Client: The target is a PadR N-terminal domain-containing transcription regulator from Actinomycetes.

Target sequence: MSERSMQEPTFLILTALAAAPQHGYGVISDVREISGGRVRLRAGTLYAALDRLQAEGLIATDREEIVEGRVRRYYRLTDEGGTRLAAEAERLRRHAEAAATRLRARLAGGAVFLQIPFRPSGARRLPGFSAGGAA

Starting nanobody sequence: QWQLVESGGGLVQAGGSLRLSCTASGFEVSSRRMAWYRQTAGNEREWVAFIDKKGRENYAKSVKGRFTISRDNAKNTVYLQMNSLKPEDTAVYYCATFERDGLDYKISHWGQGTPVTVSS

In silico complex, binder last:
Amino acid sequence: MSERSMQEPTFLILTALAAAPQHGYGVISDVREISGGRVRLRAGTLYAALDRLQAEGLIATDREEIVEGRVRRYYRLTDEGGTRLAAEAERLRRHAEAAATRLRARLAGGAVFLQIPFRPSGARRLPGFSAGGAA
Amino acid sequence: QWQLVESGGGLVQAGGSLRLSCTASGFEVSSRRMAWYRQTAGNEREWVAFIDKKGRENYAKSVKGRFTISRDNAKNTVYLQMNSLKPEDTAVYYCATFERDGLDYKISHWGQGTPVTVSS
């Protein structure tokens, strides 16, 4: 019933709030940094997401501060939000590990010699030491 | 002209209760975000609670579980029920409404404040 996977921007927003409360502009900045520049939230988009996450109980208002007649709202991750973020992080970790394992197996099975410029392509019986490695 | 008038403040012993009221005129409380702030001498106003247009309640950590914000649209009034009061809750309490400004808010109107004193 509630098996809907978490959208990437939502995951990043919750991640930005995991260490400490932040205001909205701080969340935009942190999401951009965490995503290596790939996710750049506009203010309106973030506001809608924060409103929805608050309605879902995954975040809450931590505090409001008045600075020069303006009210700046800080958000925090709730316990439920933290639980949901941790579960999604583990799911993503397992998927990434499965992909990486399959990619290593693919390279070991067919293309290993093409990646090693010093060992000649004629060395067909032992890519050797790393083939016996743990990983 | 939009006005916010607080009432219900007073002197109460620690552990006691008070209910503050904020009656609006010139607009409907159901159409806007309404908030309570408080201020001690020499300090900035501190957020206490808000209720949004959808009726969702939010509380500062220092009051959560002890204070309840609510509203009565028929009376155009917002309430702050304060239970288990502590001397630290001594302040002038202000009702406020805000309008959005990007990810921040602009203060639209403040009430004149209602003083609350909690004695030990």

Consultant: All structures and binding outcomes here come from computed models of the complex, not from measurements.

Client: Numbering each chain sequentially, does the nanobody bind better with p.Arg33Gly and p.Tyr105Trp?

Consultant: No, predicted binding is worse, so the starting design remains the template. Its CDR1 Arg33 rests against target Arg73 despite their like charges, while CDR3 Tyr105 hydrogen-bonds to that arginine and pairs backbones with target Val71. The mutant has no reliable pose, and neither substitution can be blamed alone.

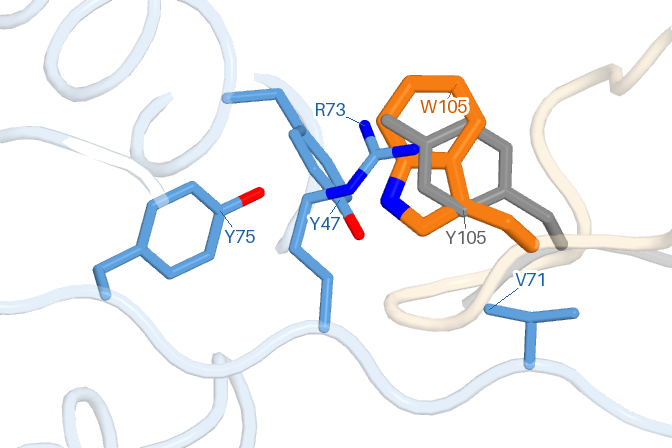
The p.Tyr105Trp substitution, old side chain gray and new orange, with target Tyr47, Val71, Arg73 and Tyr75 in blue. Dashes in these pictures mark polar contacts in a single prediction; the discussion ignores those that don't recur across predictions.

Client: How do p.Arg100Phe and p.Lys106Val affect recognition?

Consultant: Predicted recognition suffers greatly, and the template stays. In CDR3, Arg100 lies against target Tyr47 and Lys106 grazes target Gly69. Both positive side chains become hydrophobic, but this mutant cannot be placed confidently, so its contacts are unknown.

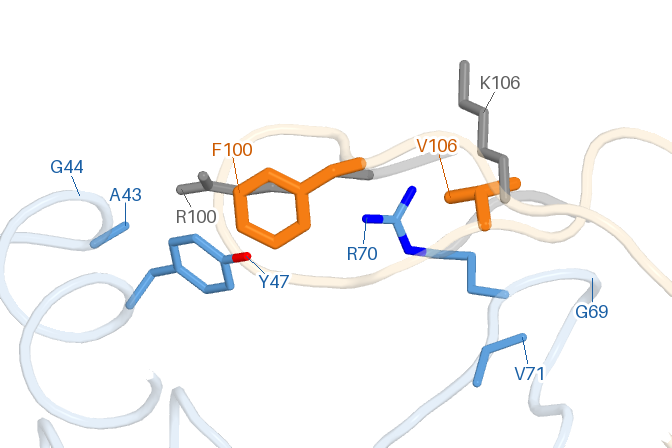
The p.Arg100Phe and p.Lys106Val substitutions, with target Tyr47, Gly69 and Arg70.

Client: True or false: p.Asp52Asn with p.Lys106Ser strengthens binding.

Consultant: True, predicted binding improves, and this becomes the template. Binder Ser106 hydrogen-bonds to target Arg70, where lysine only skimmed Gly69. In CDR2, Asp52 had no stable contact, whereas Asn52 brushes target Glu64. Each substitution may ease repulsion between like charges.

The pose also shifts. Framework Trp47 leaves target Thr61 and meets Ile66, framework Phe50 gains target Val71, and CDR3 Asp101 adds a backbone hydrogen bond to target Arg70. Binder Tyr37 loses target Glu64 and Ile66.

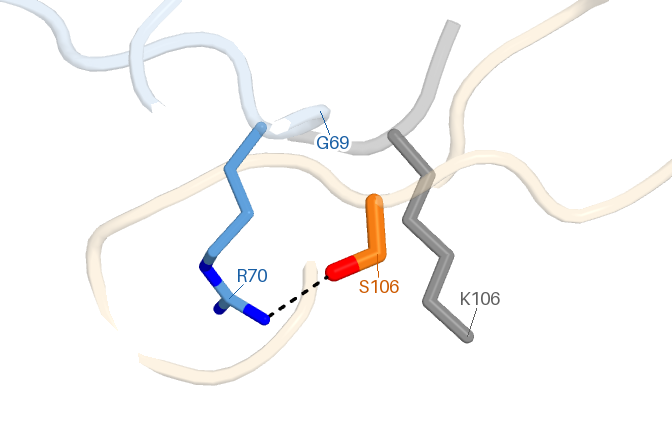
The p.Lys106Ser substitution, with target Gly69 and Arg70.

Client: Does it bind better with p.Leu103Phe and p.Asp104Met?

Consultant: No, modelled binding is far worse, so both are dropped. In CDR3, Leu103 nestles among the target's helical residues Gly24, Tyr25, Ile28, Ala43, Leu46 and Tyr47, while Asp104 forms salt bridges with target Arg70 and Arg72. No dependable pose emerges. Phenylalanine may crowd the pocket, and neutral methionine cannot form those bridges.

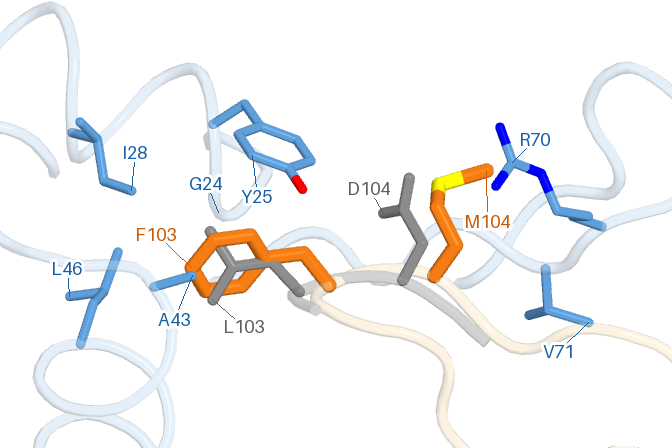
The p.Leu103Phe and p.Asp104Met substitutions, with target Tyr25, Ile28, Leu46 and Arg70.

Client: What happens to recognition with p.Leu103Phe and p.Asp104Phe?

Consultant: It is predicted to suffer severely, leaving the template unchanged. The mutant's placement is uncertain, but it again enlarges the pocket residue and removes the acid facing target Arg70 and Arg72. Either change could be responsible.

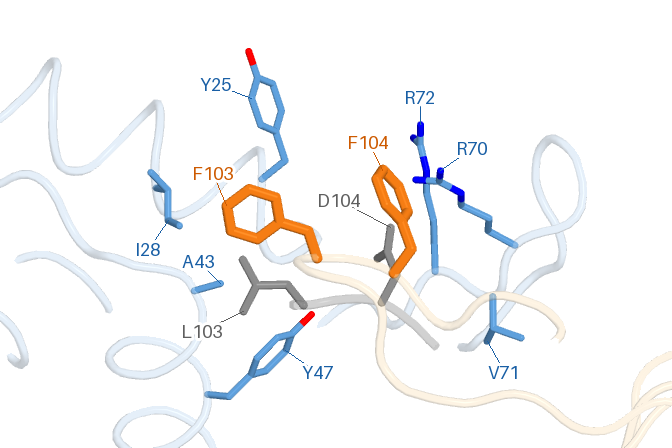
The p.Leu103Phe and p.Asp104Phe substitutions, with target Tyr25, Ile28, Arg70 and Arg72.

Client: True or false: p.Arg100Phe with p.Tyr105Glu strengthens binding.

Consultant: False; computed binding gets much weaker, and neither is kept. In the template, both residues engage target Tyr47, Arg100 by packing and Tyr105 by a hydrogen bond. Tyr105 also lies against target Val71. Disturbing these contacts may be the cost, though there is no trustworthy mutant pose to show it.

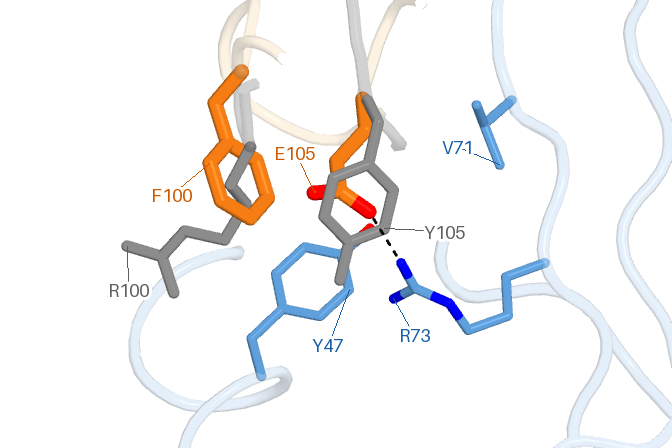
The p.Tyr105Glu and p.Arg100Phe substitutions, with target Tyr47, Val71 and Arg73.

Client: Is binding better with p.Gly102Arg and p.Ile107Ser?

Consultant: No, it is predicted to be far worse, so the template stands. These CDR3 residues make only light contacts, Gly102 with target Tyr25, Ala43 and Tyr47, and Ile107 with target Gly69. That does not explain the loss, and the mutant's pose is unresolved. Perhaps the loop needs glycine's small size or flexibility beside the pocket.

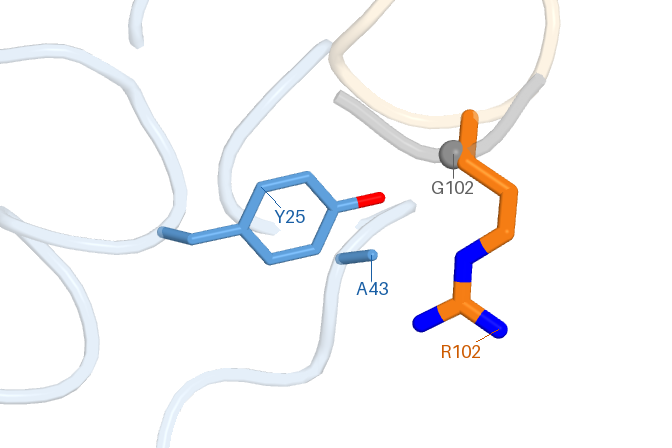
The p.Gly102Arg substitution, with target Tyr25 and Ala43.

Client: I wonder how p.Asp104Glu and p.Ser106Ala affect recognition.

Consultant: Predicted recognition improves, and both enter the template. Binder Glu104 keeps aspartate's salt bridges to target Arg70 and Arg72 and its contact with Tyr25, though it no longer packs against Arg72. Binder Ala106 gives up serine's hydrogen bond and merely grazes target Arg70. These contacts do not explain the gain, although the longer acid may reach the arginines more comfortably.

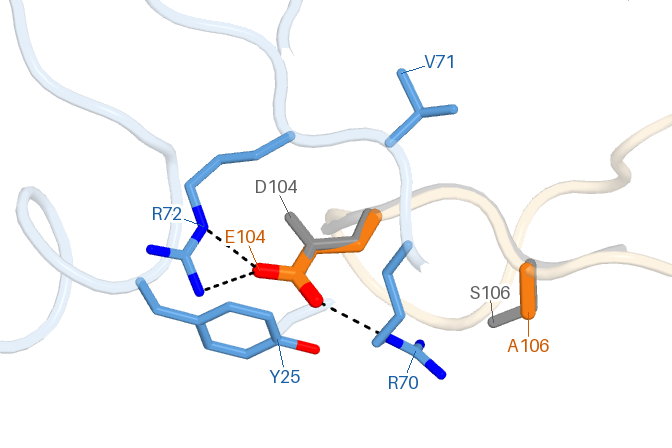
The p.Asp104Glu and p.Ser106Ala substitutions, with target Tyr25, Arg70 and Arg72.

Client: True or false: p.Asn52Arg with p.Asp101Gln strengthens binding.

Consultant: False; modelled binding weakens sharply, and the template stays. Its Asn52 now hydrogen-bonds to target Glu64; arginine makes a salt bridge there but brings positive charge near target Arg73. Binder Gln101 offers target Arg70 only a hydrogen bond in place of aspartate's salt bridge, and binder Glu104 loses its bridge to Arg70 too. Poorer charge matching plausibly outweighs the new bridge.

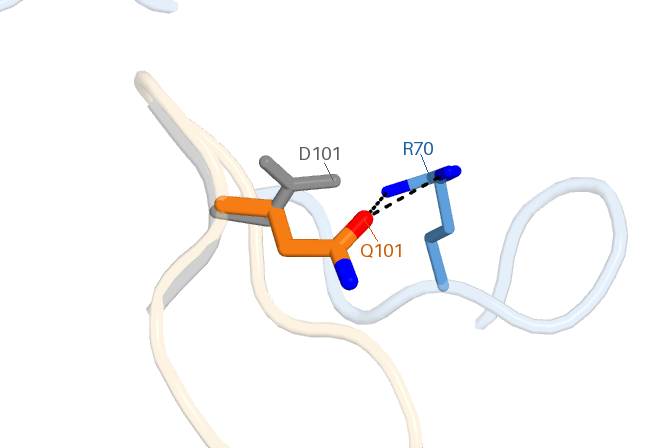
The p.Asp101Gln substitution, with target Arg70.

Client: Does the nanobody bind better with p.Lys53Ile and p.Lys54Glu?

Consultant: Yes, predicted binding is better, making this the template. Neither CDR2 lysine had a lasting contact in the preceding template. Now Ile53 brushes target Arg73 and Glu54 forms a salt bridge with it, despite lying near target Glu64. Binder Asn52 gains packing against Glu64, while binder Phe98 loses target Ile66. A less positive loop probably suits Arg73, though the two contributions cannot be separated.

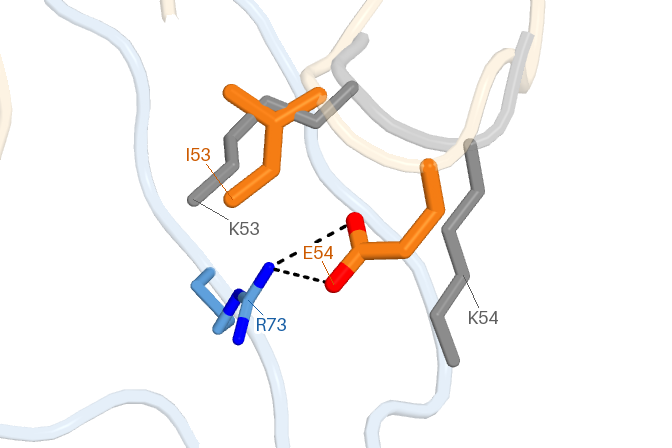
The p.Lys54Glu and p.Lys53Ile substitutions, with target Arg73.

Client: What is the effect of p.Phe50Ile and p.Ala106Tyr on recognition?

Consultant: Recognition suffers badly in the prediction, so neither carries forward. Binder Phe50 presses against target Ile66 and Val71, which the smaller isoleucine scarcely reaches. Binder Tyr106, like alanine, only skims target Gly69 and Arg70, and binder Asn52 loses its hydrogen bond to target Glu64. Lost hydrophobic packing is a likely contributor.

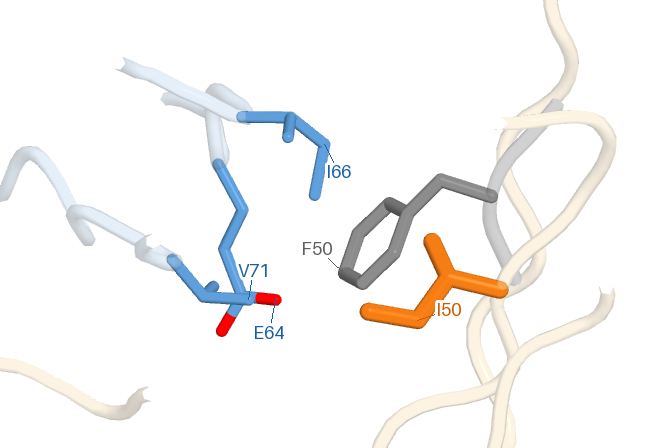
The p.Phe50Ile substitution, with target Glu64, Ile66 and Val71.

Client: True or false: p.Asn52Glu with p.Ile107Thr strengthens binding.

Consultant: False; binding is expected to weaken, and the template holds. Binder Glu52 trades asparagine's contacts with target Glu64 for a salt bridge to Arg73. Binder Thr107 hydrogen-bonds to the backbone of target Gly69, which isoleucine only grazed, and leans on Arg70.

However, the nanobody shifts. Its Arg33 packing moves from target Val71 to Arg73, and its Tyr37 regains target Glu64 and Ile66, while its Trp47 and Phe50 both lose Ile66. That aromatic packing may matter more than the added polar bonds.

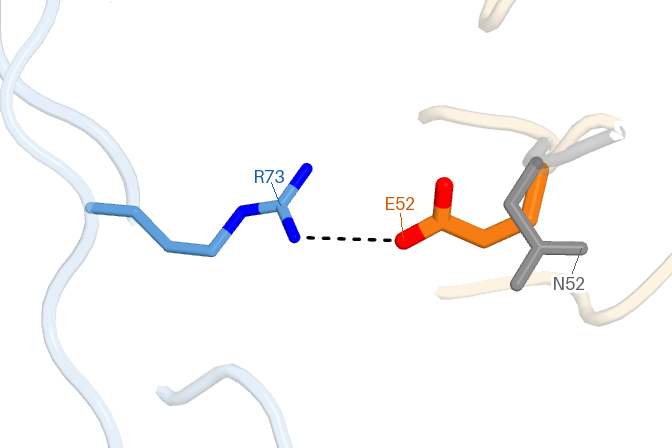
The p.Asn52Glu substitution, with target Arg73 and the old binder laid onto the new pose.

Client: Is binding better with p.Asn52Leu and p.Arg100Ser?

Consultant: No, computed binding is far worse, and both are discarded. The mutant lacks a convincing pose. Leucine's side chain cannot reproduce asparagine's hydrogen bond to target Glu64, and serine is probably too short to replace arginine against target Tyr47.

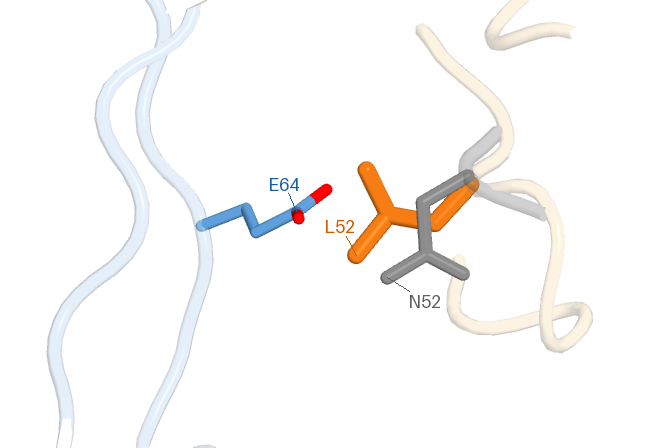
The p.Asn52Leu substitution, with target Glu64 and the mutant laid onto the template's pose.

Client: How does recognition respond to p.Asn52Tyr and p.Arg100Ser?

Consultant: Predicted recognition falls steeply, so the template is retained. The pose is again uncertain. Tyrosine may be too bulky for asparagine's place beside target Glu64, or the trouble may lie with Ser100 near target Tyr47, shared with the previous mutant.

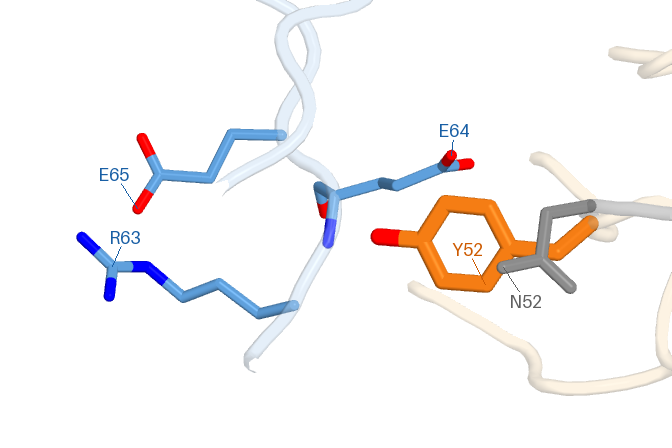
The p.Asn52Tyr substitution, with target Arg63, Glu64 and Glu65 and the mutant laid onto the template's pose.

Client: True or false: p.Arg100Tyr with p.Leu103Phe strengthens binding.

Consultant: False; predicted binding gets far weaker, and neither is adopted. Template Arg100 and Leu103 both touch target Tyr47, and the leucine's backbone hydrogen-bonds to target Tyr25. Two new rings may fit poorly around this pocket, although no reliable pose confirms that.

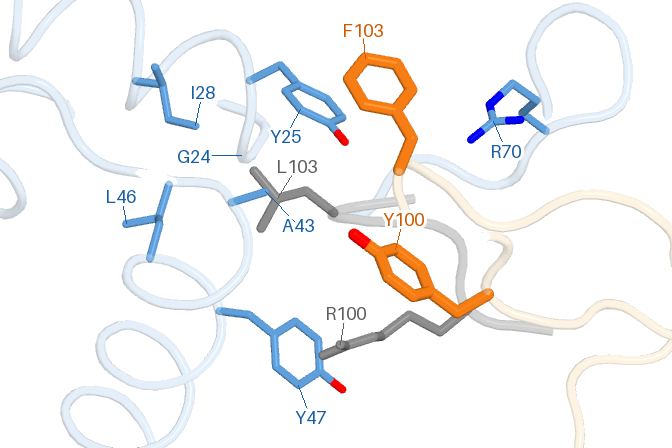
The p.Leu103Phe and p.Arg100Tyr substitutions, with target Tyr25, Ile28 and Tyr47 and the mutant laid onto the template's pose.

Client: Which design is best overall?

Consultant: The one carrying p.Asp52Asn, p.Lys53Ile, p.Lys54Glu, p.Asp104Glu and p.Lys106Ala. It is predicted to bind far better than the start, with moderate confidence in its interface.

Final sequence: QWQLVESGGGLVQAGGSLRLSCTASGFEVSSRRMAWYRQTAGNEREWVAFINIEGRENYAKSVKGRFTISRDNAKNTVYLQMNSLKPEDTAVYYCATFERDGLEYAISHWGQGTPVTVSS

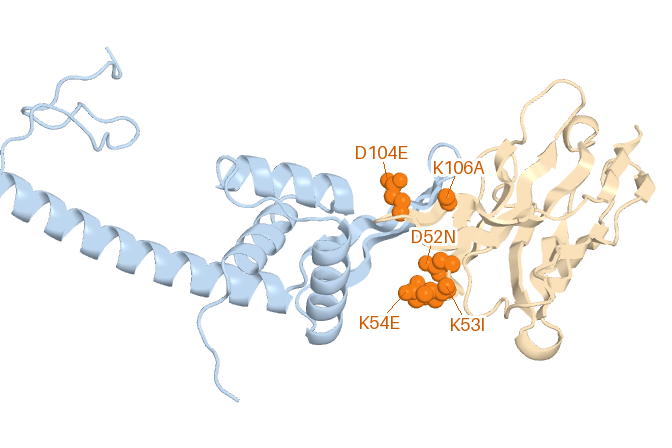
The final complex, target pale blue and binder pale orange, with side chains that differ from the start as orange spheres.

Client: What does this target want from a binder?

Consultant: Since substitutions come in pairs here, individual preferences are inferences. In CDR3, the predictions favor Leu103 in the target's helical pocket, small Gly102 beside it, Arg100 against target Tyr47, and Tyr105 pairing backbones with target Val71. They favor aromatic binder Trp47, Phe50 and Phe98 over the hydrophobic patch of target Ile66 and Val71.

They also favor acids facing the target's arginines: binder Asp101 for Arg70, Glu104 for Arg70 and Arg72, and Glu54 for Arg73. Binder Arg33 and neutral, polar Asn52 engage target Glu64, while a small, uncharged side chain suits binder position 106.

They argue against aromatic rings at binder positions 100 and 103, shrinking Phe50 or Arg100, neutralising the acids at 101 and 104, and adding positive charge near the target's arginines.